# A nanobody against a DUF982 protein, mutant by mutant

Our target is a DUF982 domain-containing protein from the Rhizobium/Agrobacterium group.

Target sequence: MRRDFWDQPVEVIIGDGDHLKSIRNSRDALAYLMTSWPPEKAASFAVAKRICTDAVDGRADSSAAALAFKAAAEEAGILR

Starting nanobody, numbered sequentially along the chain: ELQLVESGGGLVQAGGSLTVSCAASGFTFSEYPMGWSRQAPGKERELVAGITASGITHYADTVKGRFTISRDNAKNTLYLQMNSLKPEDTAMYYCARLKYIYGLKLSAVDYWGQGTQVTVSG

In silico complex, binder last:
Amino acid sequence: MRRDFWDQPVEVIIGDGDHLKSIRNSRDALAYLMTSWPPEKAASFAVAKRICTDAVDGRADSSAAALAFKAAAEEAGILR
Amino acid sequence: ELQLVESGGGLVQAGGSLTVSCAASGFTFSEYPMGWSRQAPGKERELVAGITASGITHYADTVKGRFTISRDNAKNTLYLQMNSLKPEDTAMYYCARLKYIYGLKLSAVDYWGQGTQVTVSG
């Protein structure tokens, strides 16, 4: 399976917001969703988690995962 | 150079409405989350509203339901519609460019405007 790189990274906050993390693939996006997301988890979080999982497993395109992750991050207010 | 210029402040009676505006220049306005903060006399600044590049809005509990943030990306302009104004809303209102919105934190601001005074008499 080829590496899953996104055309454009998605920048999200880390910790208390002093720093940004560049998310560049579905595997790193899934890790961020699972470990760093705010406590408020809307429907977009669940969609992003599922599509990123599917992309890691080769069942979905990486571009679909990037879009779903970015939309969820924007709704949560953590997108730069 | 990057500029944020607020306008529309003034004196208004309690229960009244007022809209303040912020003209942005020197950066690609449509790509940044933006916000409004305020500083009342003797108080620290607080962010009261934020809006993402795509228009998703966030509000502090003290203004939720009364204030509406909006943006016009074609005109590089940010707005704050303030309804049901209270004397406690008296403050200097500042336009802010944000790094992010979550938590409406002052540490998220990377550039401040000069401010416009809103005074609510009661």

Every structure and effect here is a computed prediction, and none has been confirmed by experiment.

## CDR1, CDR2 and CDR3

We begin with three mutations in the binder: Y32D, H58T and Y100H. Tyr32 only grazes the target's Arg80, and His58 brushes target residues Glu75 to Gly77. Tyr100 rests against the target's Ile13 and Gly17 and hydrogen-bonds to its backbone at Asp16.

The predicted effect is positive, and this mutant becomes the running best. Asp32 forms a salt bridge with Arg80, Thr58 makes no lasting contact, and His100 keeps the packing while shifting the hydrogen bond to the Gly17 backbone. Elsewhere in the binder, Pro33 now meets Arg80, Ile101 takes over from Tyr102 in leaning on Gly77, and Ser107 hydrogen-bonds to the target's Asp18. The new charge pair is a plausible reason, but we cannot credit any one mutation.

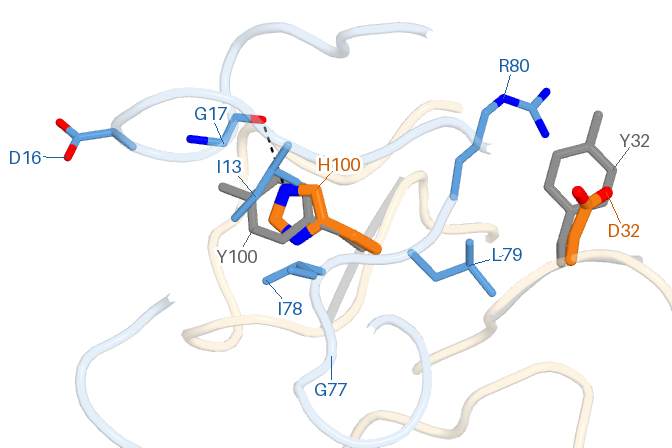
Y100H and Y32D near target Ile13, Gly17 and Arg80, with old side chains gray, new ones orange and target residues blue. Throughout, dashed lines are the polar contacts of just the one model drawn; a bond that most other predictions lack is treated as absent in the text.

Now take I56A. The binder's Ile56, in CDR2, lies against Glu74 and Glu75 on a target helix. This mutant is predicted to bind far more weakly, so we set it aside. It has no reliable docked position, but alanine is probably too short to cover the nonpolar stems of those glutamates.

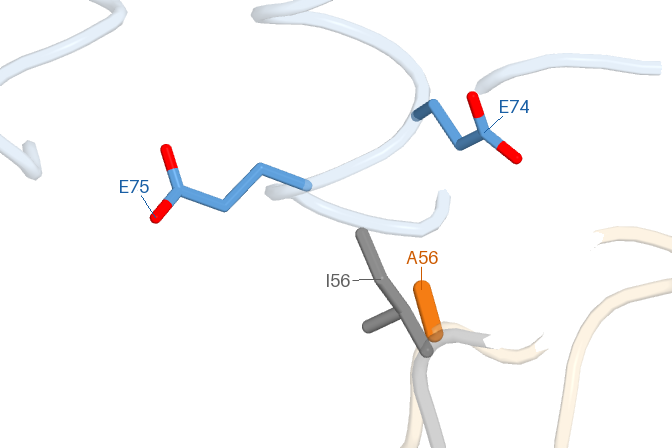
I56A beside target Glu74 and Glu75.

What about I101D? In CDR3, Ile101 sits against the target's Gly77, and their backbones share a hydrogen bond. The predicted effect is strongly negative, and the running best stands. The modelled complex is uncertain, though a charge could be costly where two backbones meet and exclude water.

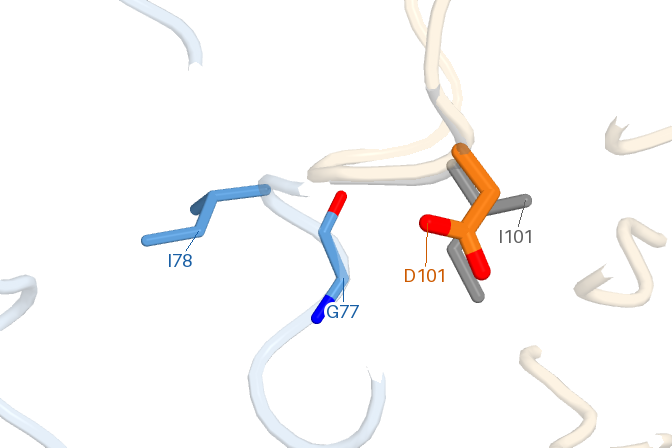
I101D laid onto the earlier design's pose, near target Gly77 and Ile78.

The next mutant combines P33L, T52H and Y102F. Pro33 touches the target's Arg80, and Thr52 both contacts and hydrogen-bonds to its Glu74. Tyr102 nestles among target Ile13, Pro38 and Ile78, with a backbone hydrogen bond to Gly77.

The trio is predicted to bind much more weakly and is dropped. With no trustworthy arrangement to inspect, we can suspect crowding by leucine or histidine, or the lost tyrosine hydroxyl, but we cannot separate them.

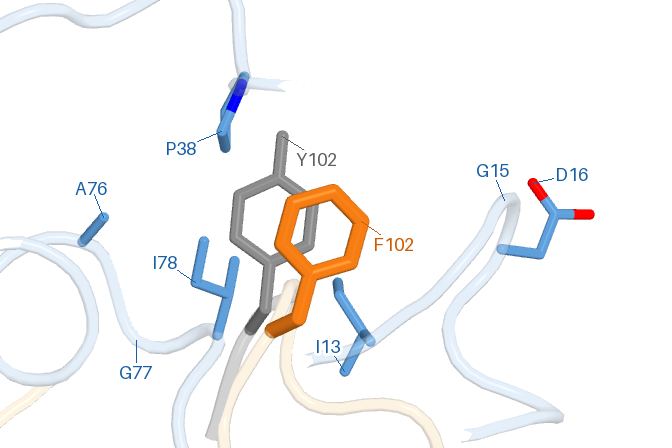
Y102F overlaid on the earlier design's pose, among target Ile13, Pro38 and Ile78.

With I101A we return to the binder residue that pairs with the target's Gly77. The predicted effect is large and negative, and isoleucine stays. The binder can no longer be placed with confidence. Since alanine is uncharged, charge alone cannot explain both substitutions here. More likely, the branched isoleucine supplies packing or shapes the loop for its backbone bond.

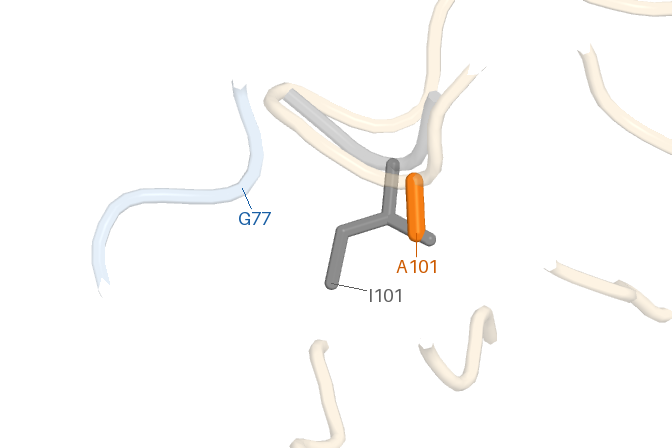
I101A placed on the earlier design's pose, beside target Gly77.

Consider T52R, S54K and K99Q together. The binder's Thr52 and Ser54 both hydrogen-bond to the target's Glu74, while Lys99 only skims target Asp18, Leu79 and Arg80.

This mutant is predicted to bind far more weakly, and we leave it behind. Its contacts are unresolved. Positive charges near a glutamate sound attractive, but long side chains may not fit where short hydroxyl-bearing ones did. The mutation at 99 could also contribute.

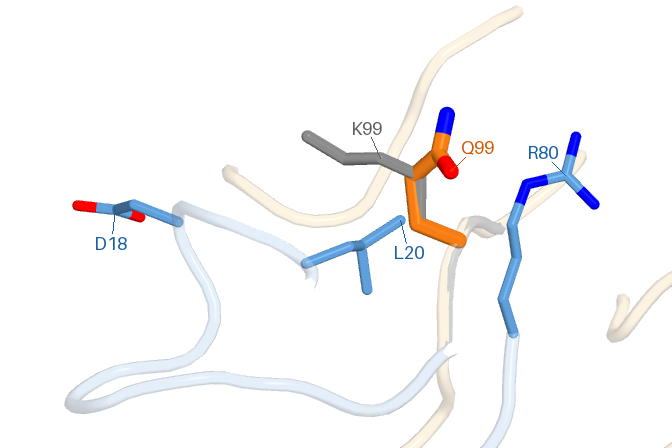
K99Q laid onto the earlier design's pose, near target Asp18, Leu20 and Arg80.

## CDR3 at the target's Ile13, Pro38 and Ile78

Y102V changes only the binder tyrosine that lies across these hydrophobic target residues. Here the predicted effect is strongly negative, so the running best is unchanged. No dependable complex emerges. Valine is hydrophobic too, but it presumably lacks the reach and broad face of the ring.

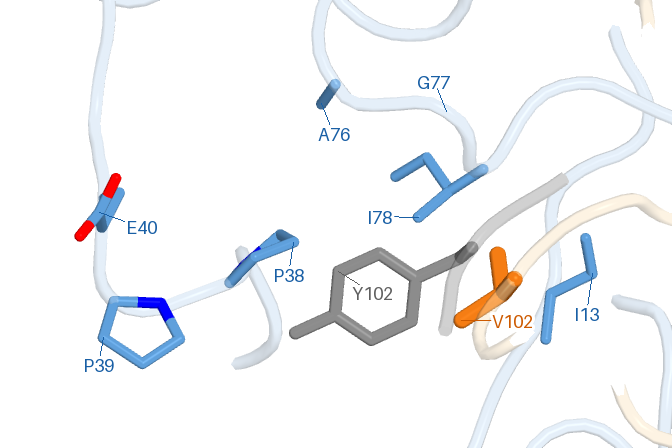
Y102V with target Ile13, Pro38 and Ile78.

Y102N puts a polar amide in place of that same ring. The mutant is predicted to bind much more weakly, and we keep tyrosine. Again the docking is uncertain. Asparagine and valine differ in polarity but are both small, which suggests that this patch needs a larger side chain to cover it.

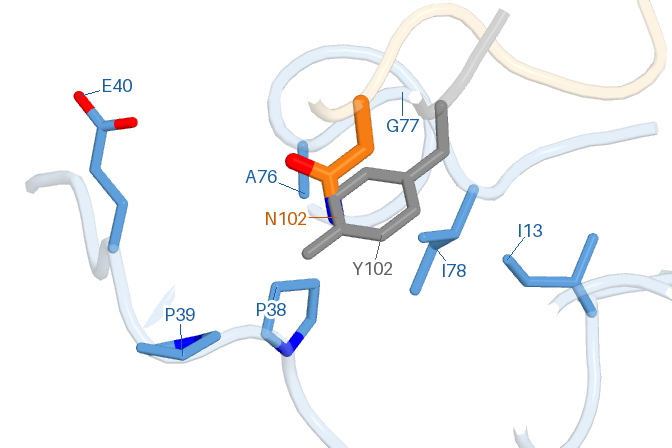
Y102N with target Ile13, Pro38 and Ile78.

## Around the target's Glu74, Asp18 and Arg80

Next come T52S, S54K and K99A. These alter the binder's two hydrogen-bond partners for target Glu74, along with the lysine lying loosely by target Asp18.

The predicted effect is sharply negative, and none of the three is retained. We have no credible contacts to read. Both mutants containing S54K fare badly, making that lysine a suspect, but both also change positions 52 and 99.

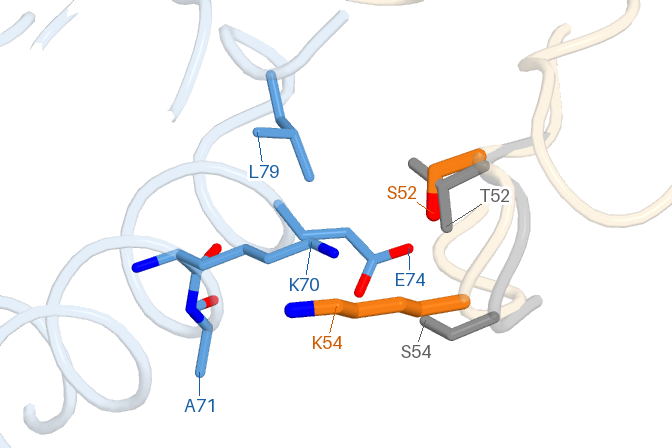
S54K and T52S overlaid on the earlier design's pose, near target Lys70, Ala71 and Glu74.

K99Y lets us look at the binder's Lys99 alone, with its faint contacts to target Asp18, Leu79 and Arg80. This mutant is predicted to bind far more weakly, so lysine stays. Its placement is unreliable, and such slight contacts do not explain so large a loss. Perhaps the positive charge near Asp18 matters, or the ring does not fit.

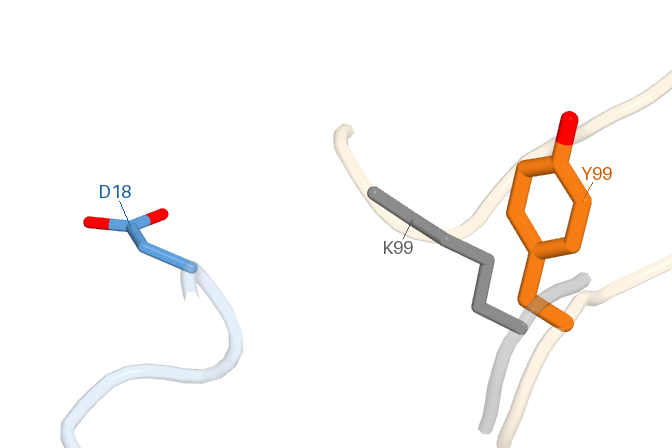
K99Y beside target Asp18.

In I56P, proline replaces the binder isoleucine that covers the target's Glu74 and Glu75. We get a strongly negative predicted effect and discard the mutant. There is no well-defined complex. As with alanine, lost packing is a likely cause, and proline may also distort CDR2.

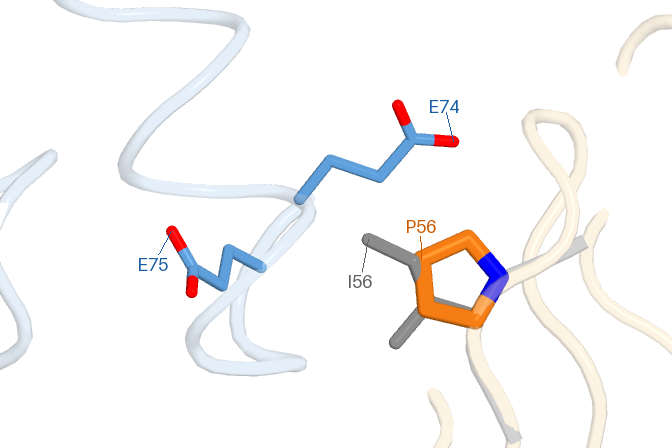
I56P placed on the earlier design's pose, beside target Glu74 and Glu75.

Over in CDR1, P33D replaces the proline resting against the target's Arg80. The mutant is predicted to bind much more weakly, and proline remains. We might have imagined another salt bridge, but no convincing binding geometry appears. Proline may be holding the loop in shape, or a new acid may repel the binder's neighboring Asp32.

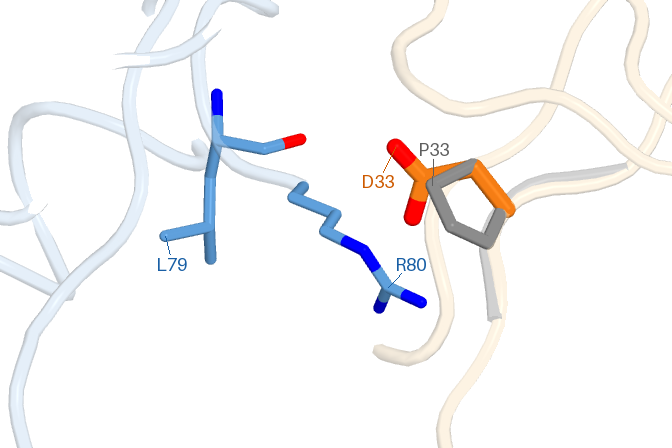
P33D laid onto the earlier design's pose, near target Leu79 and Arg80.

Now consider S107K, at the CDR3 serine that hydrogen-bonds to the target's Asp18. The predicted effect is positive, and we carry this mutant forward as the running best. Lys107 lies along Asp18 and forms a salt bridge with it. The gain probably comes from pairing opposite charges, with added contact from the longer side chain.

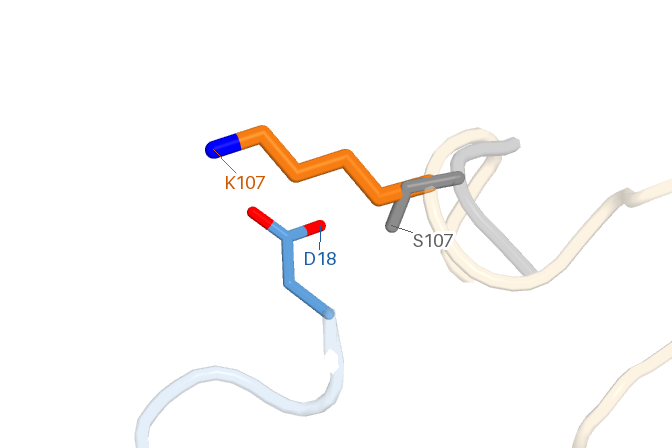
S107K beside target Asp18.

S54G removes a side chain from CDR2, where Ser54 hydrogen-bonds to the target's Glu74 through both its backbone and its hydroxyl. This mutant is predicted to bind more tightly and becomes the running best. Gly54 keeps only the backbone bond, so the contacts do not explain the gain. Glycine's flexibility may let the turn settle more comfortably around the glutamate.

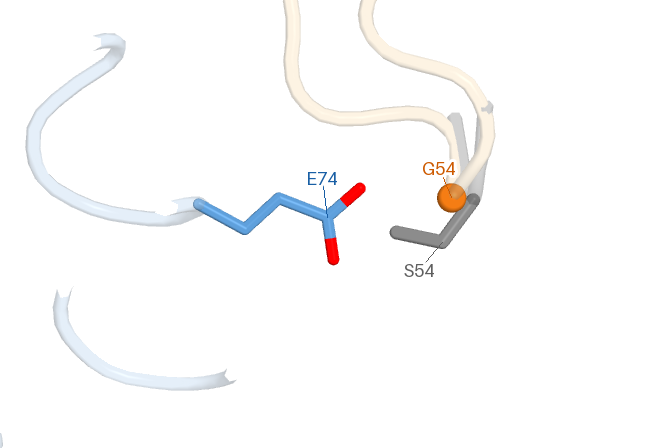
S54G beside target Glu74.

## Around the target's Gly17 and Gly77

With H100K, we replace the binder histidine that sits against target Ile13 and Gly17 and hydrogen-bonds to the Gly17 backbone. The predicted effect is strongly negative, and histidine stays. The new contacts cannot be assigned reliably. Histidine and tyrosine both fit here, so a flat ring may suit this surface better than a flexible, charged chain.

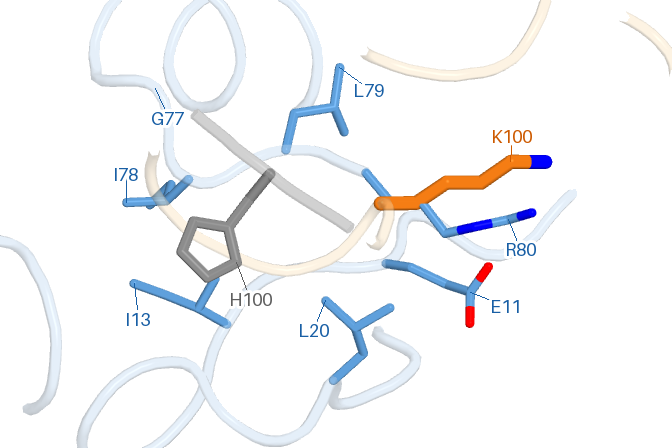
H100K overlaid on the earlier design's pose, near target Glu11, Ile13 and Leu20.

I101F brings an aromatic ring to the binder position where isoleucine meets the target's Gly77. The mutant is predicted to bind far more weakly and is not kept. Its docking, too, is uncertain. With aspartate, alanine and phenylalanine all disfavored, the position seems to need isoleucine's size and shape as well as its hydrophobicity.

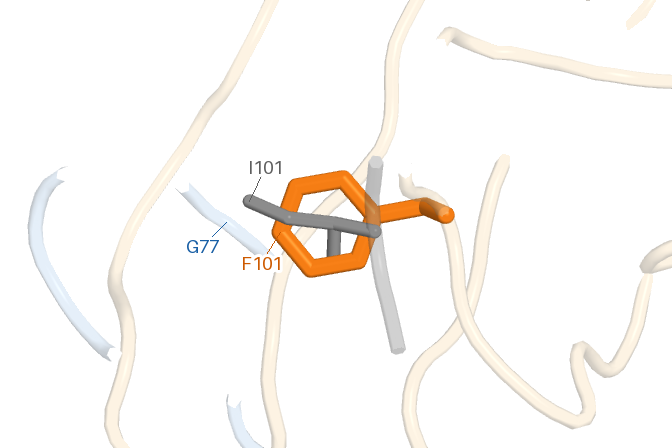
I101F beside target Gly77.

Now we combine A53L, G54S and H100Y, the latter two restoring starting residues. The binder's Ala53 just brushes the target's Glu74, Gly54 bonds to that glutamate through its backbone, and His100 contacts target Ile13 and Gly17.

The predicted effect is negative, and the running best holds. Leu53 still hardly reaches Glu74, Ser54 regains its side-chain bond, and Tyr100 makes the same contacts as histidine. The binder's Ile56 and Tyr102 gain packing against target Glu75 and Gly77, respectively, and its Lys105 forms a salt bridge with target Asp16. Its Lys99, however, loses a hydrogen bond that it makes to the target's Asp18 backbone in the running best. That loss may matter, but no single mutation can be blamed. Notice that added contacts need not improve a prediction.

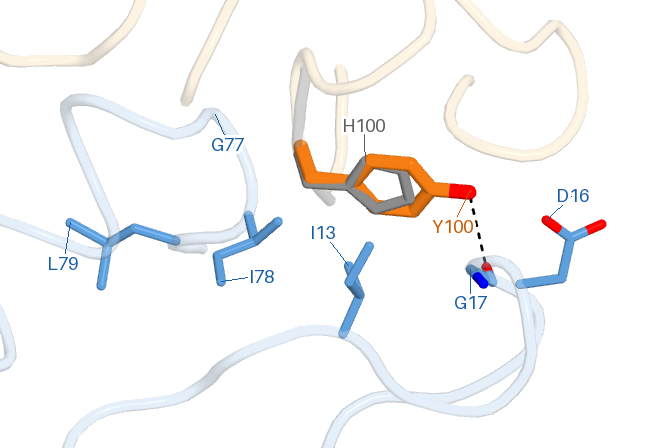
H100Y near target Ile13, Asp16 and Gly17.

## The whole interface

The best design overall carries Y32D, S54G, H58T, Y100H and S107K. It is predicted to bind far more tightly than the starting nanobody, and its interface is modelled with confidence.

Final sequence: ELQLVESGGGLVQAGGSLTVSCAASGFTFSEDPMGWSRQAPGKERELVAGITAGGITTYADTVKGRFTISRDNAKNTLYLQMNSLKPEDTAMYYCARLKHIYGLKLKAVDYWGQGTQVTVSG

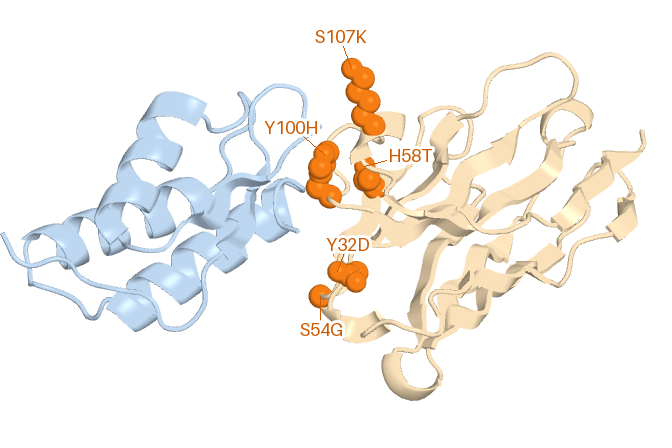
The final complex, with the target pale blue, the binder pale orange and side chains that differ from the start as orange spheres.

So what does this target want from a binder? In CDR3, the predictions favor a ring at 100, isoleucine at 101 and tyrosine at 102. Together these cover the target's Ile13, Pro38 and Ile78 and pair with its backbone at Gly77.

Around that core, they favor complementary charges: binder Lys107 for target Asp18, and binder Asp32 for target Arg80, although Asp32 is never tested alone. They also favor keeping the binder's Pro33 against Arg80, and its Lys99, which ends up touching target Leu20 and bonding to the Asp18 backbone. At the target's Glu74, the preferred CDR2 offers a short hydroxyl-bearing side chain at 52, glycine at 54 and isoleucine at 56.

The predictions argue against shrinking binder residues 56 or 102, reshaping 101, or placing aspartate at 33, tyrosine at 99 or lysine at 100. Bulky residues at 52 to 54 also look unfavorable, though we see them only in combined mutants. An opposite charge nearby is not enough to justify a mutation: a new charge seems to help where it can reach its partner without disturbing the packing or the shape of the loop.